Q: What is the target?

A: It is dUTP diphosphatase, which hydrolyses dUTP and so helps keep uracil out of DNA.

Q: The target sequence is: MELKVKKLVPEAVLPQKNHITDSGFDLYSVEDRTLRTGERTCIRTGIACMFPQGFGGEIRGRSGLTTKTGLMVLQGTIDSDYRGELLVIVHNLGEEYTIHKGDRIAQLIIEKIYPFSVVECEDFSTETTRGTNGFGSSGK

The starting design, a 66-residue minibinder, is: SRELSPAERRANRILALMVERFRQFVARAAAEGRSPEDAYAAWFGSPEFRTFRQLLAQPIRELYSQ

The two are predicted to dock like this:
Amino acid sequence: MELKVKKLVPEAVLPQKNHITDSGFDLYSVEDRTLRTGERTCIRTGIACMFPQGFGGEIRGRSGLTTKTGLMVLQGTIDSDYRGELLVIVHNLGEEYTIHKGDRIAQLIIEKIYPFSVVECEDFSTETTRGTNGFGSSGK
Amino acid sequence: SRELSPAERRANRILALMVERFRQFVARAAAEGRSPEDAYAAWFGSPEFRTFRQLLAQPIRELYSQ
Repeated sequence: MELKVKKLVPEAVLPQKNHITDSGFDLYSVEDRTLRTGERTCIRTGIACMFPQGFGGEIRGRSGLTTKTGLMVLQGTIDSDYRGELLVIVHNLGEEYTIHKGDRIAQLIIEKIYPFSVVECEDFSTETTRGTNGFGSSGK
Repeated sequence: SRELSPAERRANRILALMVERFRQFVARAAAEGRSPEDAYAAWFGSPEFRTFRQLLAQPIRELYSQ
């Protein structure tokens, strides 16, 4: 099963796993950006993805970066049909921090999307033989 | 031009409140002798941060769906 990725600029780095057991692919910055305390902005990755049918993505932060610097990645879902550039939304809670081109700034997790429908239900017991009946201890 | 969307404005309000609470949390941890890294880890693992993350879920989803 393939994740098709388009580079939007030549210097973009394709998503990569560091270890085969990792659940996420590293995402890399294509820009230099200095962030003040409290600043929220989008950091470019220079890539767009085509998720396989029935799959979407989640952008997550890297825990070591966040706990060391206070640079928070806003975790969010990337819809299955999204074809635009993957942007990493960051919010800097820590001291001034500079992101450099080529830095690993987030991870992308591929998730299967299940096509559930929501149906309102008044009573769960309509699907069980035990819903309204107790079995008395005197059942013989 | 770049005007803020309703989702961006809502996210920014929630984030501003979170910055205030985070600063209070880190200041308290520092008064107790904890390192910045320990304080940040404790904040990001805290129930209060989880509440902020829940409040941010919908506006952030809208931001990523641009």

Where does it sit?

A: Its three helices cover the target's strand residues R40, M72, I89 and H91, loop residues L74, D79 and L93, and a helical stretch around T67. All structures and binding changes here are computed, not measured.

Q: Is the binder variant L15→M + W43→F + R53→E affinity-enhancing, affinity-reducing or neutral?

A: Strongly affinity-reducing, by prediction. Originally L15 rests against the target's H91, while W43 and R53 only graze the target. The variant has no reliable pose, so the cause is unclear.

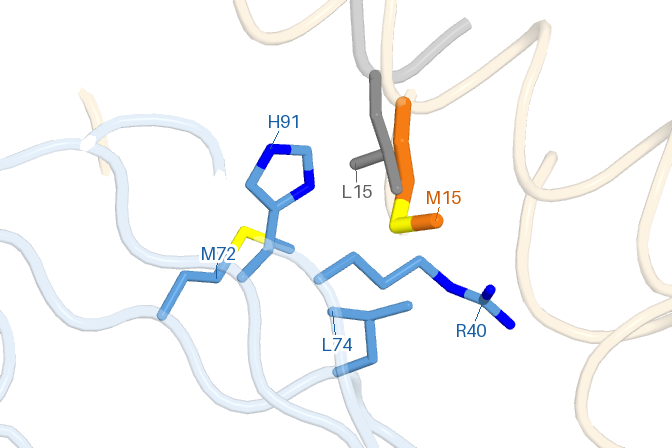
L15→M near target R40, M72, L74 and H91, with the old side chain gray, the new one orange and target residues blue. Throughout, dashed lines are the polar contacts of just the one model drawn; the text follows the consensus of the predictions, so the two can differ.

Q: Does Y40→F + A41→L make the association less stable?

A: Yes, much less stable in the model, with no dependable placement. Both second-helix residues originally lie against the target's T67. Losing the hydroxyl or crowding alanine's small space could be responsible.

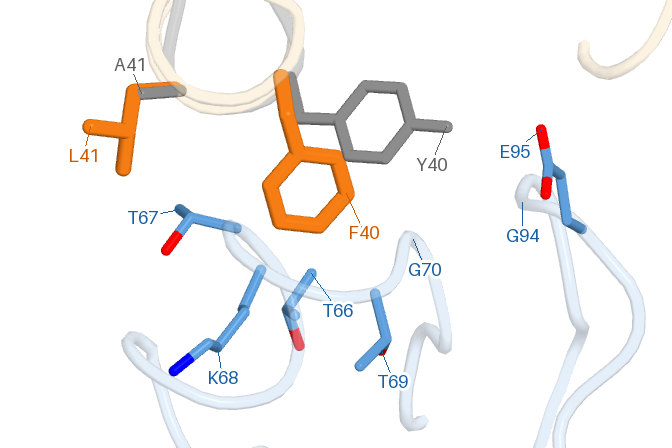
Y40→F + A41→L, overlaid on the earlier pose beside target T66 to G70.

Q: How does Q66→M compare with the best design so far?

A: It is predicted to underperform. The terminal glutamine only brushes the target's Y82, and the variant's pose is uncertain, so contacts offer little explanation.

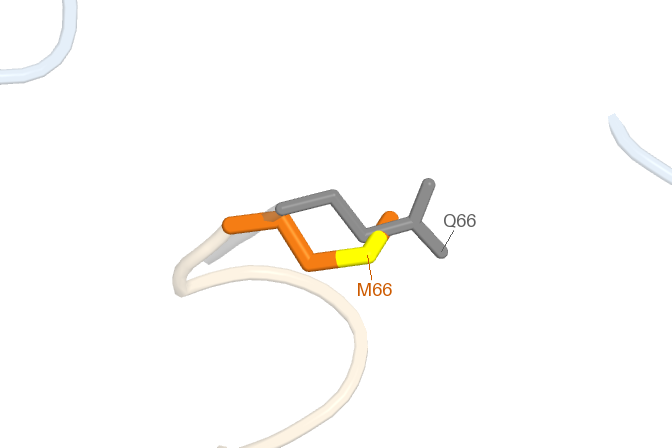
Q66→M, with no target residue close enough to draw.

Q: Is binding preserved, improved or reduced following V19→I + Y64→D?

A: Greatly reduced, the model predicts, and no firm pose emerges. V19 originally touches the target's H91. Y64, in the third helix, nestles among target I59, G76, I78 and I89 and hydrogen-bonds to the backbone of L74 and I89. A short, charged aspartate probably suits that nonpolar pocket poorly, though it is not tested alone.

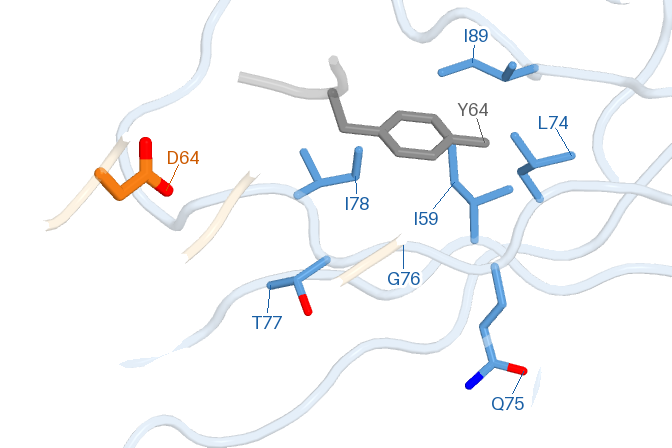
Y64→D, overlaid on the earlier pose among target I59, L74, I78 and I89.

Q: Is binding gained or reduced with L17→V?

A: Gained, by a large predicted margin, making this the best design so far. Neither side chain at this first-helix position keeps contact with the target. Binder R53 gains packing on target Q75 and binder L15 loses it on H91, but the contacts do not explain so large a gain.

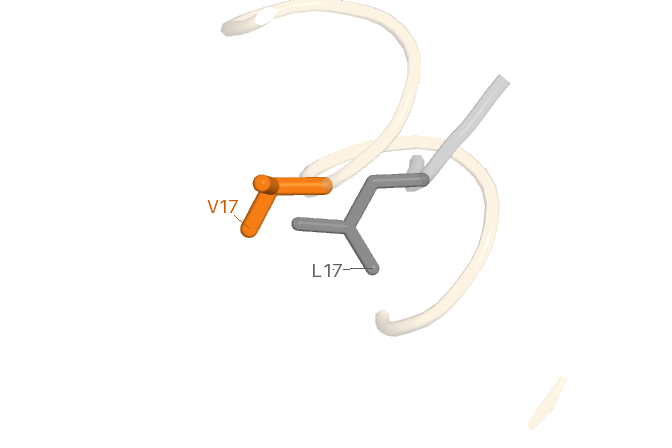
L17→V, with no target residue near enough to show.

Q: Is L15→R + V19→M a better binder than the best design so far?

A: No, it is predicted to be far poorer, with no trustworthy pose. L15 sits against target R40 and L74, so an arginine there might be repelled by R40. The longer methionine might also crowd target H91 and L93, which V19 only skims.

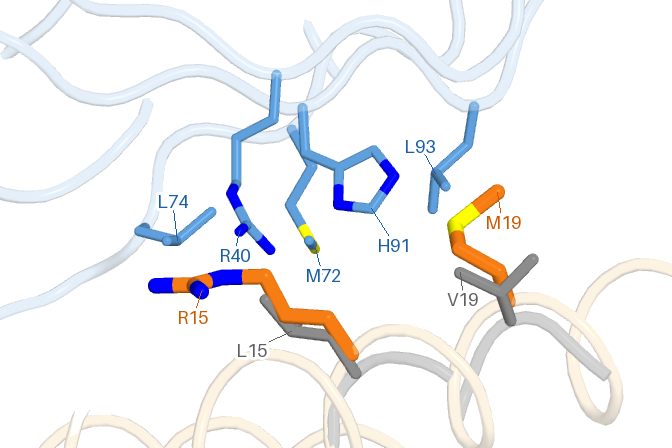
L15→R + V19→M, overlaid on the earlier pose near target R40, L74, H91 and L93.

Q: How would you classify E37→Y + F44→Y + Y64→W?

A: As strongly affinity-reducing in the model, which cannot place it confidently. Beforehand, E37 meets target K68, F44 lies on T66, M72 and L93, and Y64 fills its pocket. All three grow, so crowding is plausible, but none can be singled out.

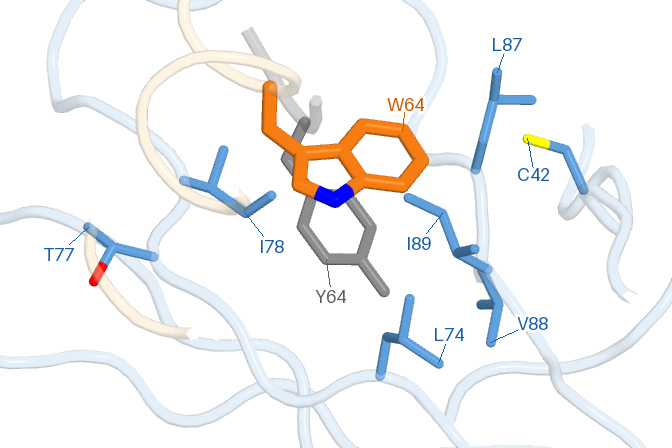
Y64→W, overlaid on the earlier pose near target L74, I78 and I89.

Q: Does V19→T + P36→R weaken the association?

A: No, it is predicted to become more stable, and both substitutions carry forward. Threonine, about valine's size, adds a hydrogen bond to target H91 and packs against L93. Arginine forms a salt bridge to target E95, where proline had no lasting contact. Binder E8 also pairs with target R40, while binder R61 loses its bridge to D79. Either substitution could supply the gain.

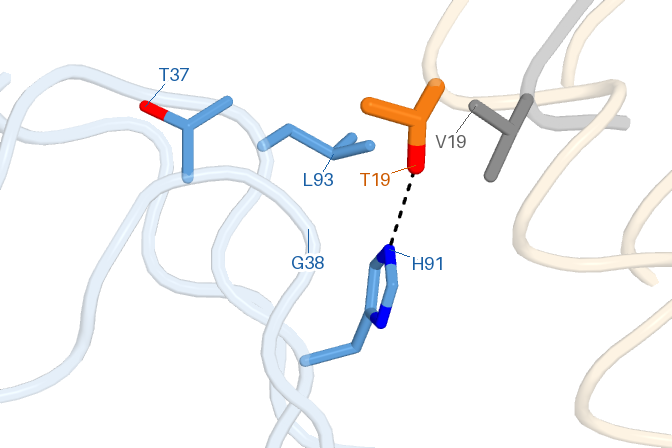
V19→T beside target H91 and L93.

Q: How does L63→I + S65→N measure up?

A: It probably matches the best design so far, and is not kept. Isoleucine retains packing on target I89 but loses R40. Where serine hardly reaches target D79, asparagine hydrogen-bonds to the backbone of T77 and D79, and binder R61 regains its salt bridge. Gains and losses may cancel.

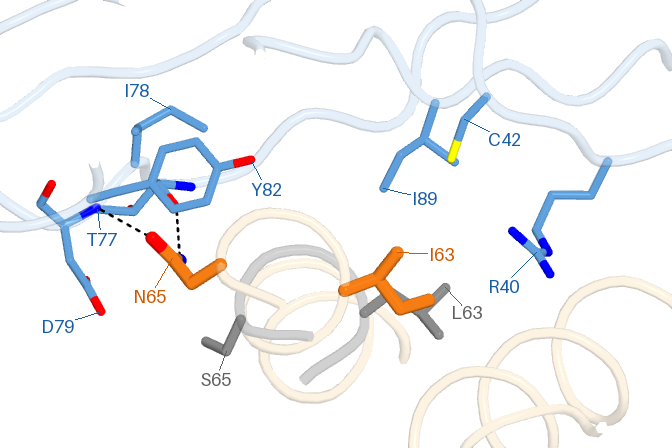
L63→I + S65→N near target R40, T77, D79 and I89.

Q: Is binding preserved after R36→Y + L63→V?

A: No, predicted binding falls sharply and the pose is unresolved. Tyrosine cannot form the salt bridge to target E95, and the shorter valine may fall short of target I89 and R40.

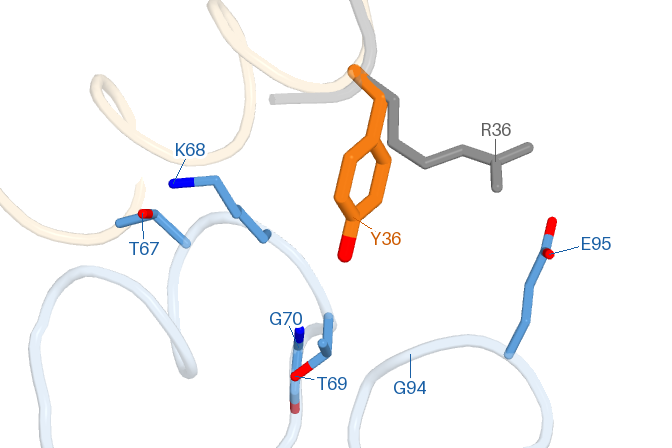
R36→Y, overlaid on the earlier pose near target K68 and E95.

Q: Is binding gained or reduced with E8→D + E37→M?

A: Neither; predicted binding is about unchanged, and the pair is dropped. Aspartate keeps the salt bridge to target R40, suggesting either acid serves. Methionine only brushes target T67, where glutamate packed, and neighbouring contacts loosen at little apparent cost.

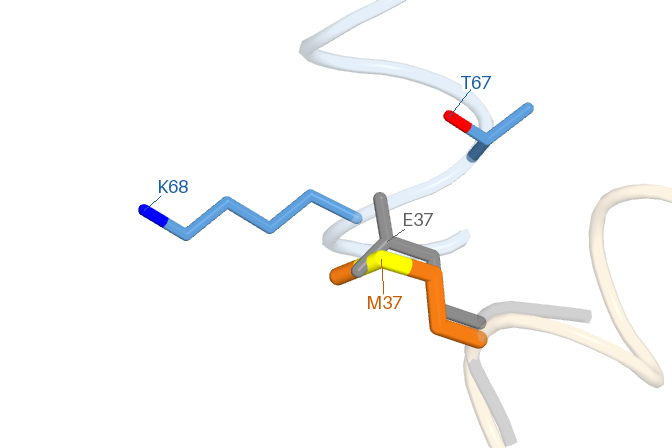
E37→M beside target T67 and K68.

Q: Does N12→D + I60→V + S65→N make a better binder?

A: Yes, by prediction, and it becomes the best design so far. Aspartate turns a hydrogen bond with target R40 into a salt bridge, and valine still rests on target L74. N65 again bonds to the backbone of target T77 and D79 as binder R61 recovers its bridge. The added charge pairing plausibly helps, but no substitution is isolated.

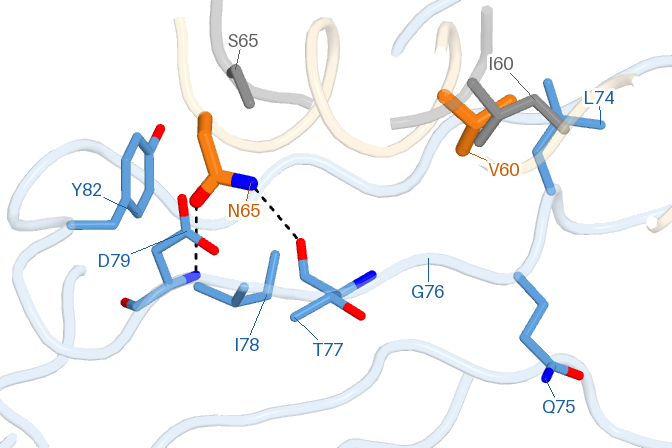
I60→V + S65→N along target L74 to D79.

Q: Which class does D12→N + R36→P + V60→I fall into?

A: Affinity-reducing, according to the model. These reversions reduce the salt bridge with target R40 to a hydrogen bond and remove the links to target E95 and the K68 backbone. Isoleucine still contacts target L74, so the lost polar contacts are the likelier cause.

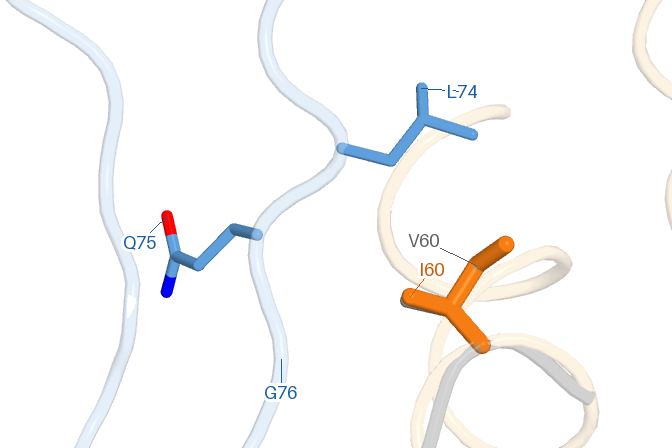
V60→I beside target L74, Q75 and G76.

Q: Does L15→D make the association less stable?

A: Yes, it is predicted to be less stable. Leucine packs against target R40, L74 and H91. Aspartate keeps H91 and bridges to R40, but loses L74. Binder E8 also loses its own bridge to R40, and binder M18 and T19 leave target L93. The new charge pair seems to displace an existing one while costing nonpolar packing.

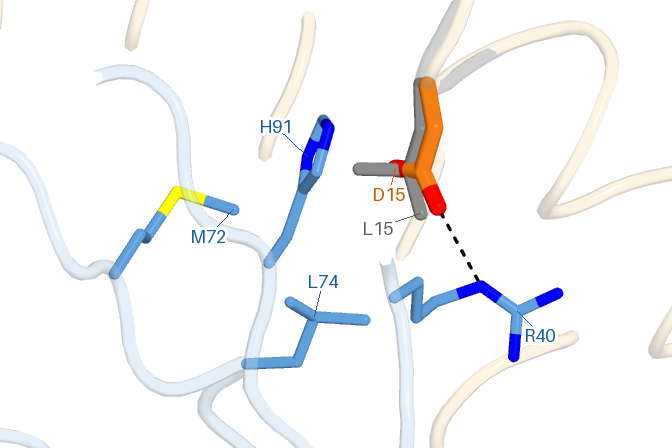
L15→D among target R40, M72, L74 and H91.

Q: How does L15→I compare with the best design so far?

A: It probably matches it, so leucine stays. Isoleucine gives up target R40 but holds L74 and H91, suggesting that this nonpolar packing is what matters here.

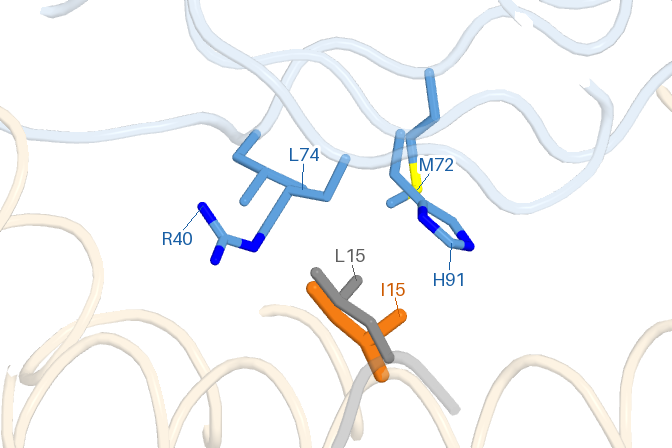
L15→I among target R40, M72, L74 and H91.

Q: Is binding preserved, improved or reduced following R36→E + Y40→R?

A: Preserved, the model predicts, and the variant is not adopted. Glutamate loses the links to target E95 and K68. The binder's new arginine at 40 trades tyrosine's packing on target T69 and G70 for hydrogen bonds to the backbone of T67 and K68, which may compensate.

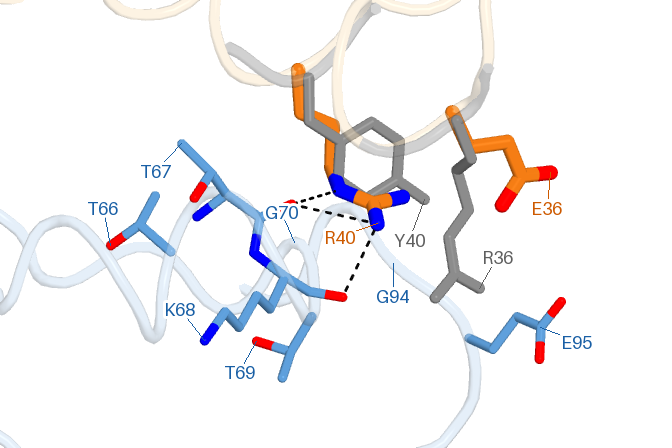
R36→E + Y40→R near target T67, K68 and E95.

Q: Is binding gained or reduced with R61→W?

A: Neither; it is about the same by prediction. Tryptophan keeps the packing on target T77 and replaces the salt bridge to D79 with a hydrogen bond and packing, so positive charge seems optional here.

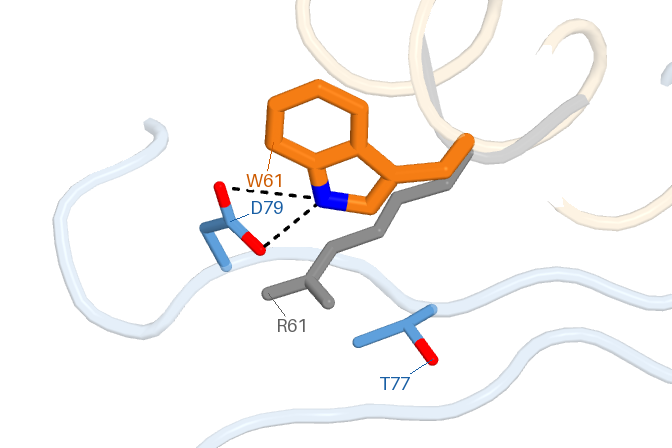
R61→W beside target T77 and D79.

Q: Which design is best overall?

A: The one carrying N12→D + L17→V + V19→T + P36→R + I60→V + S65→N. It is predicted to bind far better than the start, with a confidently modelled interface.

Its sequence is: SRELSPAERRADRILAVMTERFRQFVARAAAEGRSREDAYAAWFGSPEFRTFRQLLAQPVRELYNQ

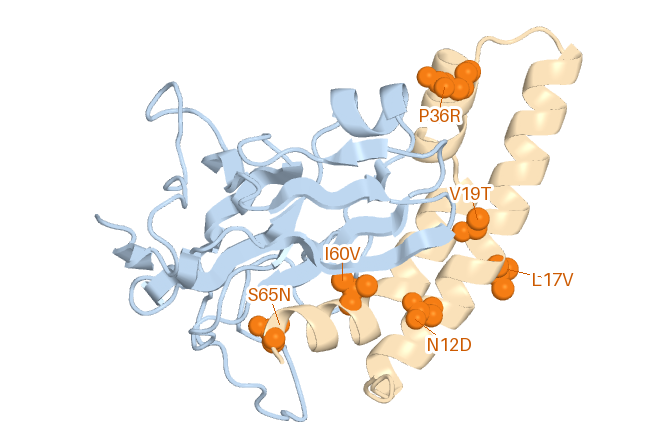
The final complex, with the target pale blue, the binder pale orange and side chains that differ from the start as orange spheres.

Q: What does this target want from a binder?

A: The predictions favor a nonpolar centre: binder Y64 in the pocket by target I78 and I89, L63 and V60 beside it, M18, F22, F44 and F49 over target M72 and L93, and leucine or isoleucine at 15. Valine at 17 is favored for reasons the contacts leave open.

Around that centre, they favor acids at binder 8 and 12 facing target R40, threonine at 19 for H91, an arginine reaching E95 or the K68 backbone, and hydrogen-bond donors at 61 and 65 near D79. Most of this support comes from combined substitutions.

They argue against aspartate at 15 and methionine at 66. Less certainly, since other substitutions accompany each, they disfavor arginine or methionine at 15, larger side chains at 19, 41 and 44, and replacing Y64.